# Side-chain swaps in a nanobody against an Omp19 domain protein

The starting design is a 125-residue nanobody that sits against a largely hydrophobic strand surface and its adjoining loops, mostly through CDR3. Its target is the alkaline proteinase inhibitor/outer membrane lipoprotein Omp19 domain-containing protein of Histidinibacterium lentulum.

Target sequence: MAQPVAGAPPQGTAPAPASLQERLSGSRLDLREQGGDAEPMTMLLNADGTSQTSVAGLTLTARWQATGDQLCQTDVRFMGMPSDDPSPQCVRVAVSGDRITMTGPGSDGDPETMTGTITPL

Starting design: QVQLVESGGGLVQAGGSLRLACIASGRIDSSYVMAWFRQAPGKEREFVAAIFLSNGTTYYGESVKGRFTISRDNAKNTVYLQMNRLKPEDTAVYFCAALDPGKVLRDPLDFRFFWGQGTQVTVSS

Predicted starting complex, target first:
């Protein structure tokens, strides 16, 4: 139940940082594992809800959505080959300015962490 | 753990052909993707070709499409790259790579390749 203050015209205020969805929509993420030897990762999060993740020139495409502090991908295709598993694949995300930290569930239950930058597409 | 060993590199004149091989060993199965990459001096590594071991589906980089063919021999755990109509700009170290796409699908941050040592291809004009 939010109501404008009576008697004053609404002021144009830059919106507060919106949902994670709004923050990441139309962005490029450049990600690296800290201290590890994993190849760098680029994610494109298009405003139309499609994504492309590239590592060493190989690509994974998906539909993406962010809710709360999670970024989830569905309809995943690796080099065009669809996944057998329809479940969303989600990572936890923290954003500070143009820096992003992403934490996956870990293939053996030990979460791995990627950090990097957010830039506009 | 997966180990990859490349062979078949060498010196060839422009217009010639070479066939590279990559023998895989260790914990590799038919769910893996095998790929070739190349890196010329002072340039970033470039995707060349990939093949899904499960069904033989292939993918090619634009610069090699129509000239290079990736193929597999599952009985030998070997992937080949037939390189025809070679050009001087194909000169590079060629790397074999392997990826388990199931890991990426369970954890998109677990996008890890196994790499071979590389084999040099030099195309003279």
């Amino acid at each position: 139940m939010a109501q404008p203050v009576a008697g004053a015209p609404p002021q144009g205020t830059a919106p507060a940082p919106a949902s994670l969805q709004e923050r990441l929509s139309g962005s490029r993420l450049d990600l690296r594992e800290q201290g590890g030897d994993a190849e760098p990762m680029t994610m494109l999060l298009n405003a139309d809800g499609t994504s492309q993740t590239s590592v060493a020139g190989l690509t994974l495409t998906a539909r993406w959505q962010a809710t709360g502090d999670q970024l989830c991908q569905t309809d995943v295709r690796f080099m065009g080959m669809p996944s057998d598993d329809p479940s969303p694949q989600c990572v936890r995300v923290a954003v500070s300015g143009d820096r992003i930290t992403m934490t996956g569930p870990g293939s053996d239950g030990d979460p791995e962490t990627m950090t990097g930058t957010i830039t506009p597409l | 753990q997966v180990q990859l060993v490349e062979s078949g590199g060498g010196l060839v004149q422009a217009g010639g052909s070479l066939r590279l091989a990559c023998i895989a060993s260790g914990r590799i199965d038919s769910s893996y993707v095998m790929a070739w990459f190349r890196q010329a001096p002072g340039k970033e590594r470039e995707f060349v070709a990939a093949i899904f071991l499960s069904n033989g589906t292939t993918y090619y980089g634009e610069s090699v499409k129509g000239r290079f063919t990736i193929s597999r021999d599952n009985a030998k755990n070997t992937v080949y790259l037939q390189m025809n109509r070679l050009k001087p700009e194909d000169t590079a170290v060629y790397f074999c790579a392997a990826l388990d796409p199931g890991k990426v699908l369970r954890d998109p941050l677990d996008f890890r390749f196994f790499w071979g040592q590389g084999t040099q291809v030099t195309v003279s004009s």

Structures here are predicted, and every binding outcome is computed from them rather than measured. Numbering is sequential along each chain, not an antibody scheme.

Binder Leu109 rests against target Val91, Met102 and Met114, and binder Phe111 against target Met41, Val55, Leu58 and Phe78. In CDR2, Phe52 and Tyr59 meet the target loop around Met79, while framework Arg45 forms a salt bridge with target Glu39.

Each candidate is built on and compared with the template, the best design so far. Its swaps carry forward only if it improves on that template.

## F52V/R106T

If the binder takes on F52V/R106T, its predicted engagement with the target is impaired. Binder Phe52 covers target Phe78, Met79 and Met81, whereas valine only grazes Phe78. Binder Thr106 settles closer to target Gln89 and Pro105 and gains a backbone hydrogen bond to Gly106. The lost aromatic cover may matter, but the pose also shifts, blurring the cause.

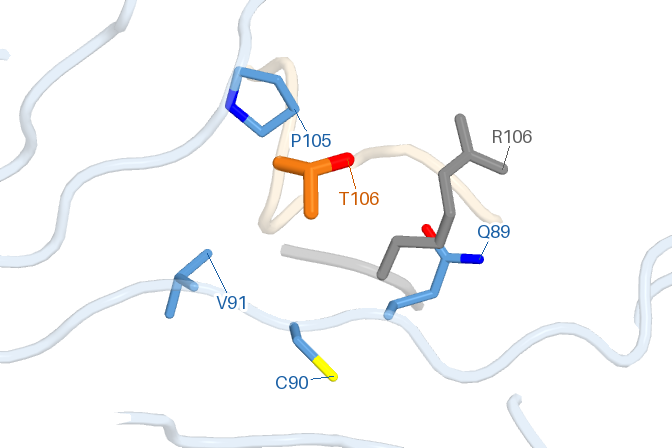
R106T near target Gln89, Val91 and Pro105, with the old binder laid onto the new pose, the old side chain gray, the new one orange and target residues blue. In every panel, a dashed line is a polar contact in that particular model; some don't hold up in repeat predictions, and the text doesn't count them.

## P108F/D110K

I'd call P108F/D110K about neutral for predicted binding. Binder Phe108 extends beyond target Val91 to Met43, Gln73 and Gln89. Lys110 trades a hydrogen bond to target Ser107 for a salt bridge with Glu112, removing a like-charge pairing. However, binder Asp107 loses its hold on target Pro105 and Gly106, which may cancel these gains. The starting design remains the template.

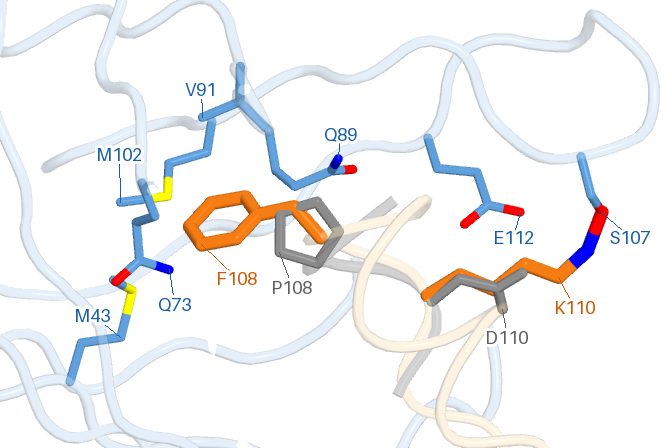
P108F/D110K with target Met43, Gln73, Gln89, Val91, Ser107 and Glu112.

## L105F

Introduced into the template, L105F produces a predicted gain in binding. Binder Leu105 touches target Ser83 and makes a backbone hydrogen bond to Gln89. Phenylalanine keeps both and also reaches target Val76, Arg77, Phe78 and Pro82. The broad ring probably fills a partly hydrophobic surface that leucine leaves uncovered. This candidate becomes the template.

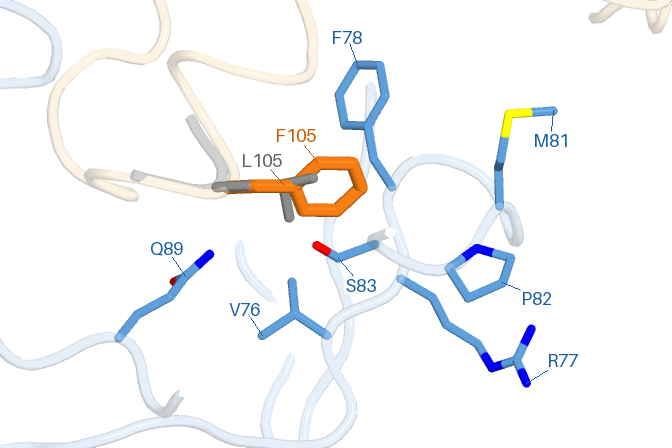
L105F among target Val76, Arg77, Phe78, Pro82 and Ser83.

## R106K/P108I

If the binder takes on R106K/P108I, its engagement will likely be severely impaired. In this template, binder Arg106 lies against target Ser107 and hydrogen-bonds to its backbone; lysine moves to Gln89 instead. Ile108 adds target Gln73, but binder Pro101 loses target Phe78. Keeping the positive charge may not preserve what arginine does, though either swap could be responsible.

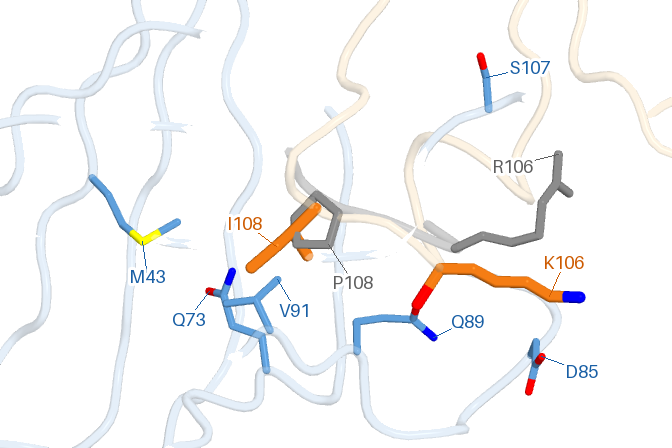
R106K/P108I beside target Gln73, Gln89, Val91 and Ser107.

## L99F/F105K

I'd call L99F/F105K a loser for predicted binding. Binder Phe99 keeps target Phe78 and adds Leu58. Lys105 forms a salt bridge with target Asp84 but abandons the ring's contacts around Val76 and Phe78 and the backbone bond to Gln89. An exposed charge pair is plausibly a poor trade for that packing.

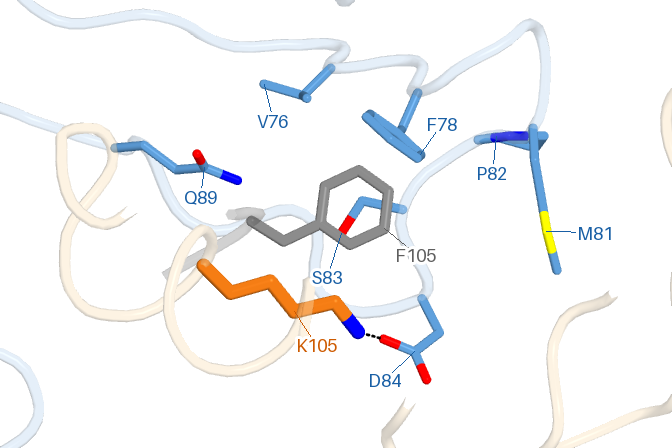
F105K with target Val76, Phe78, Ser83, Asp84 and Gln89.

## F52S/L109I

Introduced into the template, F52S/L109I produces a computed loss in binding. Binder Ile109 retains leucine's contacts and adds target Met41 and Gly104. Ser52 makes no lasting contact, and binder Tyr59 loses its hydrogen bond to the target Met79 backbone. As with valine, a small residue at 52 leaves this hydrophobic loop less covered, making it the likelier culprit.

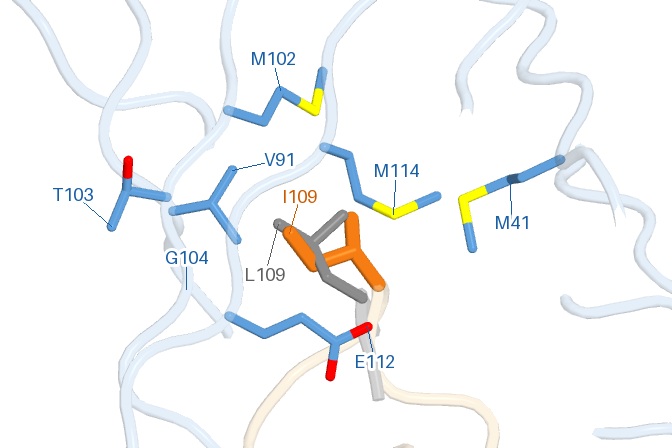
L109I among target Met41, Val91, Met102, Gly104 and Met114.

## R112K/F113L

If the binder takes on R112K/F113L, its engagement will likely be enhanced. Binder Lys112 gives up arginine's salt bridges to target Glu33 and Glu112. Leu113 only brushes target Val55, Ala56 and Leu58, where phenylalanine sat against Leu58. Binder Trp115 regains target Glu39, but the contacts do not really explain the improvement. Both swaps enter the template.

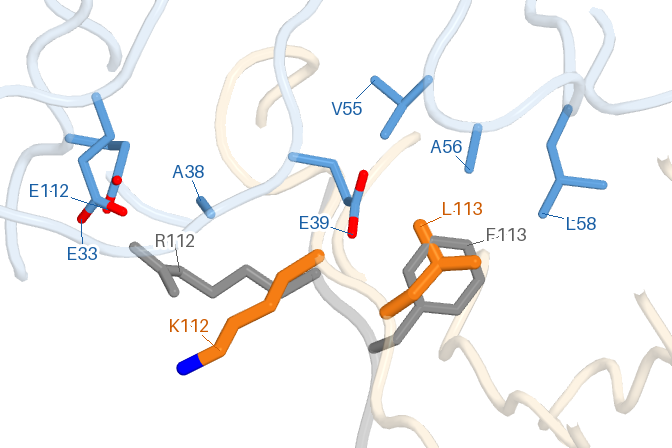
R112K/F113L near target Glu33, Val55, Ala56, Leu58 and Glu112.

## D110E

I'd call D110E a heavy loser for predicted binding. Binder Asp110 hydrogen-bonds to target Ser107 despite the nearby negative charge of Glu112. Glutamate loses that bond and keeps the repulsion, while binder Arg106 also loses its bond to target Ser107. One extra methylene seems to leave the acid with its cost and without its benefit.

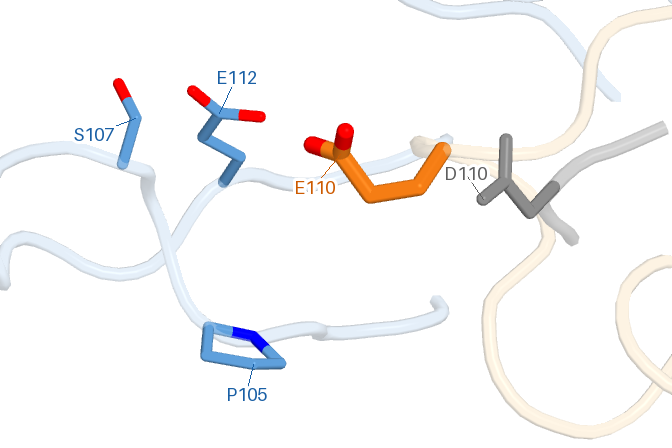
D110E beside target Pro105, Ser107 and Glu112.

## L99V/P108V

Introduced into the template, L99V/P108V produces a predicted gain in binding. Binder Val99 touches target Phe78, as leucine does. Val108 exchanges proline's contact with target Val91 for Thr53 and Leu60, and adds a backbone hydrogen bond to Gln89. Binder Val104 also reaches target Phe78. Replacing proline frees a backbone NH and may let the loop settle better, although neither swap is tested alone. Both join the template.

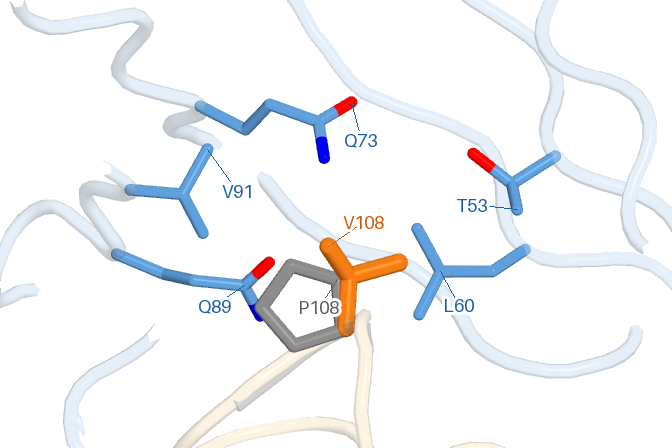
P108V with target Thr53, Leu60, Gln89 and Val91.

## S30D/D107S

If the binder takes on S30D/D107S, its engagement will likely be impaired. Binder position 30, in CDR1, has no stable contact before or after. Asp107 lies along target Gly104, Pro105 and Gly106 and hydrogen-bonds to the Gly106 backbone, whereas serine only skims Gln89 and Pro105. Loosening that loop contact is the more plausible cause.

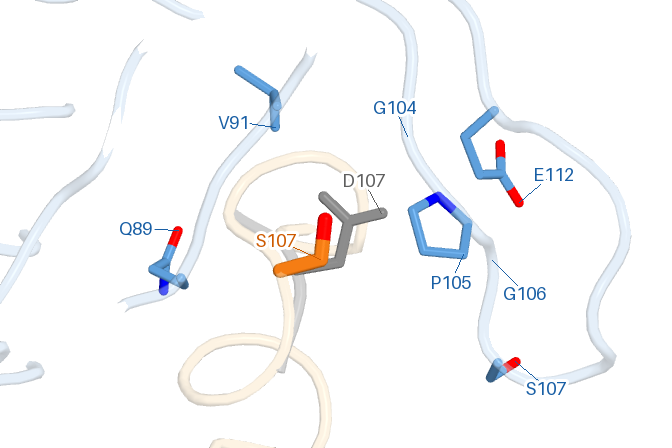
D107S near target Gln89, Gly104, Pro105 and Gly106.

## R106F/F111L

I'd call R106F/F111L a major loser for predicted binding. Binder Phe106 touches target Val91 but loses arginine's hydrogen bond to Ser107. Leu111 leaves the target patch of Met41, Val55, Leu58 and Phe78 and merely grazes Glu39. A polar link and a hydrophobic anchor disappear together, so both may contribute.

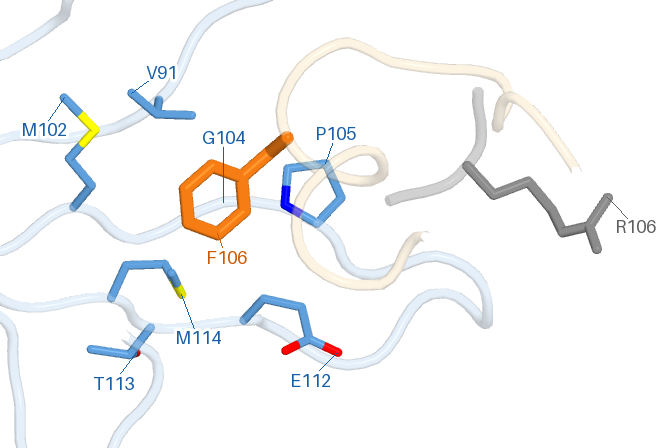
R106F near target Val91, Met102 and Pro105, with the old binder laid onto the new pose.

## P101G/D107Y

Introduced into the template, P101G/D107Y produces a large computed loss in binding. Binder Gly101 retains little of proline's contact with target Phe78 and probably makes CDR3 more flexible. Tyr107 lies against target Pro105, Gly106 and Ser107 without aspartate's hydrogen bond, and binder Arg106 lets go of target Ser107. The added bulk does not appear to compensate.

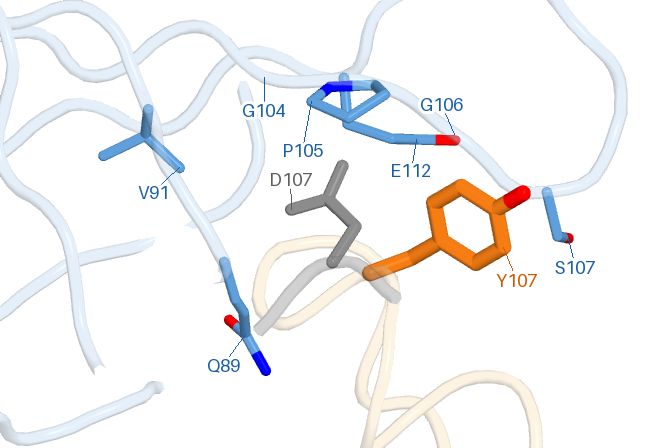
D107Y with target Gly104, Pro105, Gly106 and Ser107.

## D107S/V108I

If the binder takes on D107S/V108I, its predicted engagement is impaired. Binder Ser107 hydrogen-bonds to the target Pro105 backbone instead of Gly106 and covers less of that loop. Ile108 keeps target Thr53, Leu60 and the Gln89 bond and adds Met41, but binder Val104 loses target Leu60 and Phe78. Both D107S candidates fall behind, suggesting that serine is a poor substitute.

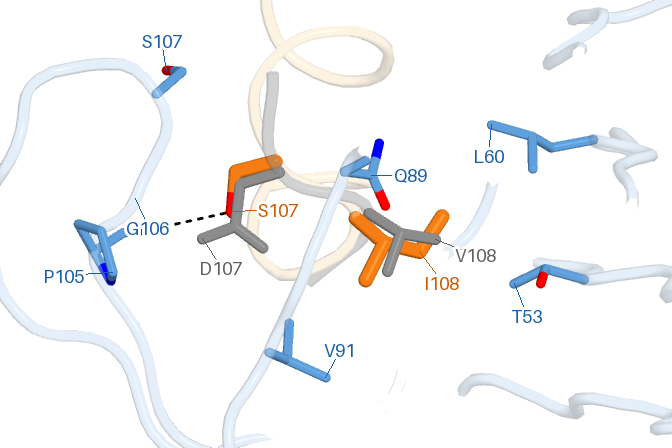
D107S/V108I with target Thr53, Leu60, Gln89, Pro105 and Gly106.

## F52L/D107G

I'd call F52L/D107G a loser by a wide margin for predicted binding. Binder Leu52 keeps only target Met81, losing Phe78 and Met79. Gly107 has no side chain to bond with target Gly106 and scarcely meets that loop, while binder Arg106 loses target Ser107. The binder seems to loosen on two target loops at once.

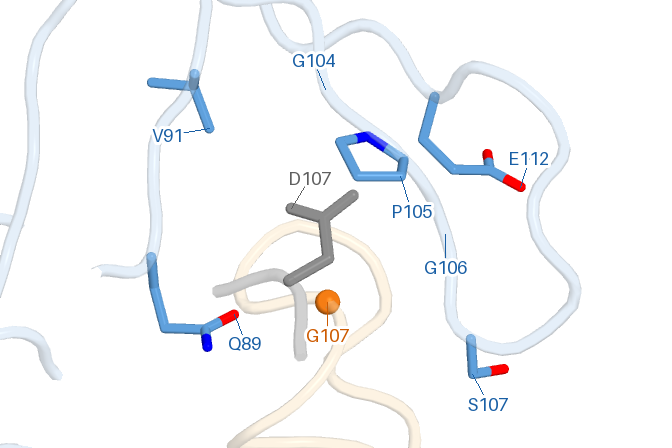
D107G beside target Gly104, Pro105, Gly106 and Ser107.

## L109V/D110L

Introduced into the template, L109V/D110L produces a steep predicted loss in binding. Binder Leu109 spans target Val91, Met102, Thr103, Glu112 and Met114; the shorter valine reaches only Met114. Leu110 sheds the like-charge pairing but leaves target Ser107 for Met41 and Thr53. Together these changes suggest that this stretch of CDR3 has slipped out of place.

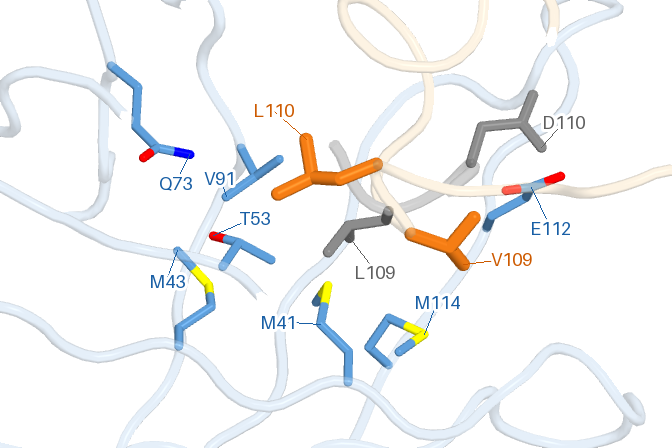
L109V/D110L among target Met41, Thr53, Val91, Glu112 and Met114.

## F111L

If the binder takes on F111L, its engagement will likely be impaired. Binder Leu111 keeps target Val55 and Phe78 but loses Met41 and Leu58, and binder Val104 loses target Leu60 and Phe78. This lone swap suggests that the patch needs the ring's full breadth. The drop is smaller than for R106F/F111L, implying that R106F adds a cost there.

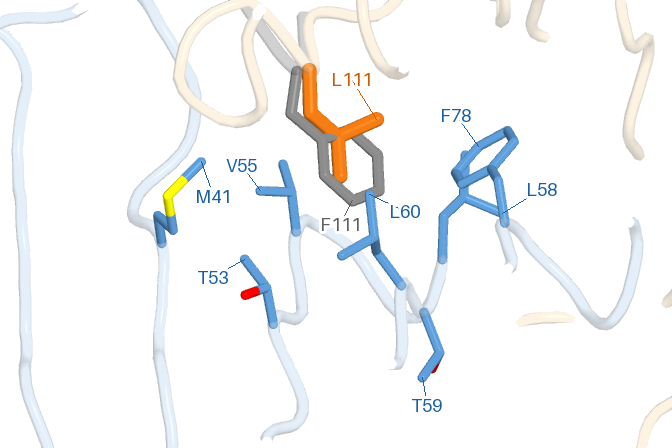
F111L among target Met41, Val55, Leu58, Leu60 and Phe78.

## F105D/V108Y

I'd call F105D/V108Y a severe loser for predicted binding. Binder Asp105 leaves the target surface around Val76 and Phe78 and only brushes Gly106 and Ser107. Tyr108 hydrogen-bonds to target Gln73 but gives up Thr53 and Leu60. Both backbone bonds from these positions to target Gln89 vanish, and the pose shifts. As with lysine, charge at 105 appears to displace useful packing, though tyrosine may share the blame.

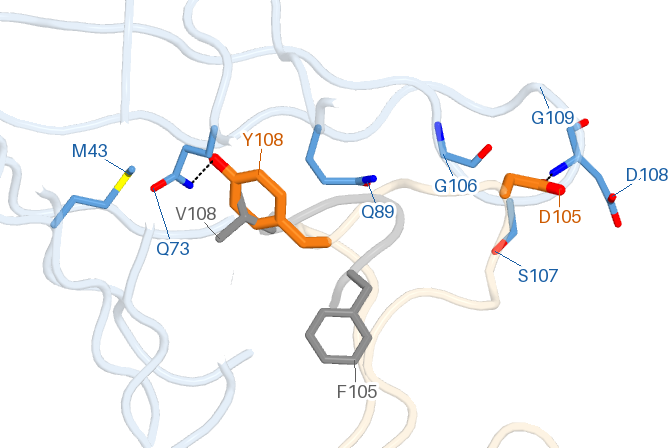
F105D/V108Y near target Gln73, Gln89, Gly106 and Ser107.

## The final design and what the target favors

The best design carries L99V, L105F, P108V, R112K and F113L, all in CDR3. It is predicted to bind far better than the start, with a confidently modelled interface.

Final sequence: QVQLVESGGGLVQAGGSLRLACIASGRIDSSYVMAWFRQAPGKEREFVAAIFLSNGTTYYGESVKGRFTISRDNAKNTVYLQMNRLKPEDTAVYFCAAVDPGKVFRDVLDFKLFWGQGTQVTVSS

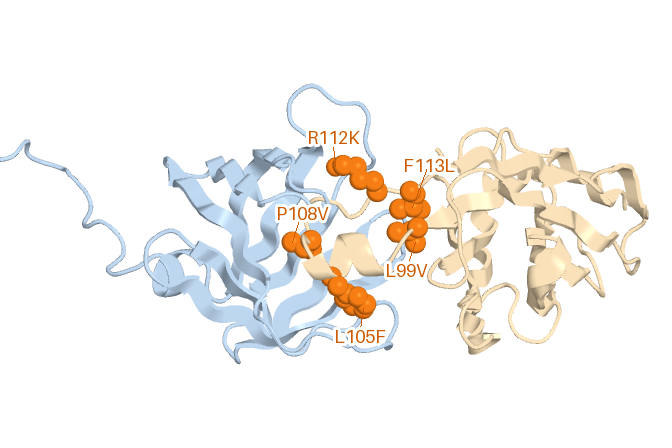
The final complex, target pale blue and binder pale orange, with side chains that differ from the start as orange spheres.

The predictions favor hydrophobic cover around target Phe78. Phenylalanine at binder 105 and at 111 has the clearest support, each from a lone swap. Phe52 also looks worth keeping, although its replacements are all paired with other swaps. Binder 109 suits leucine's reach across target Val91, Met102 and Met114. Valine at 108 fits beside target Thr53 and Leu60, in a stretch where the backbones of binder 104, 105 and 108 all bond to target Gln89.

The target loop from Gly104 to Ser107 appears to want well-placed polar partners: binder Arg106, Asp107 and Asp110. Lysine at 110 is tolerated alongside P108F on the starting design, with a salt bridge to target Glu112, so aspartate may not be the only option. Lys112 and Leu113 arrive as a pair; in the final model they meet target Glu112 and the Val55/Leu58 patch, respectively.

The predictions argue against shrinking binder 52 or 111, shortening 109 to valine, putting charge at 105, lengthening Asp110 to glutamate, and giving up the hydrogen bonds that Arg106 and Asp107 make to the target backbone.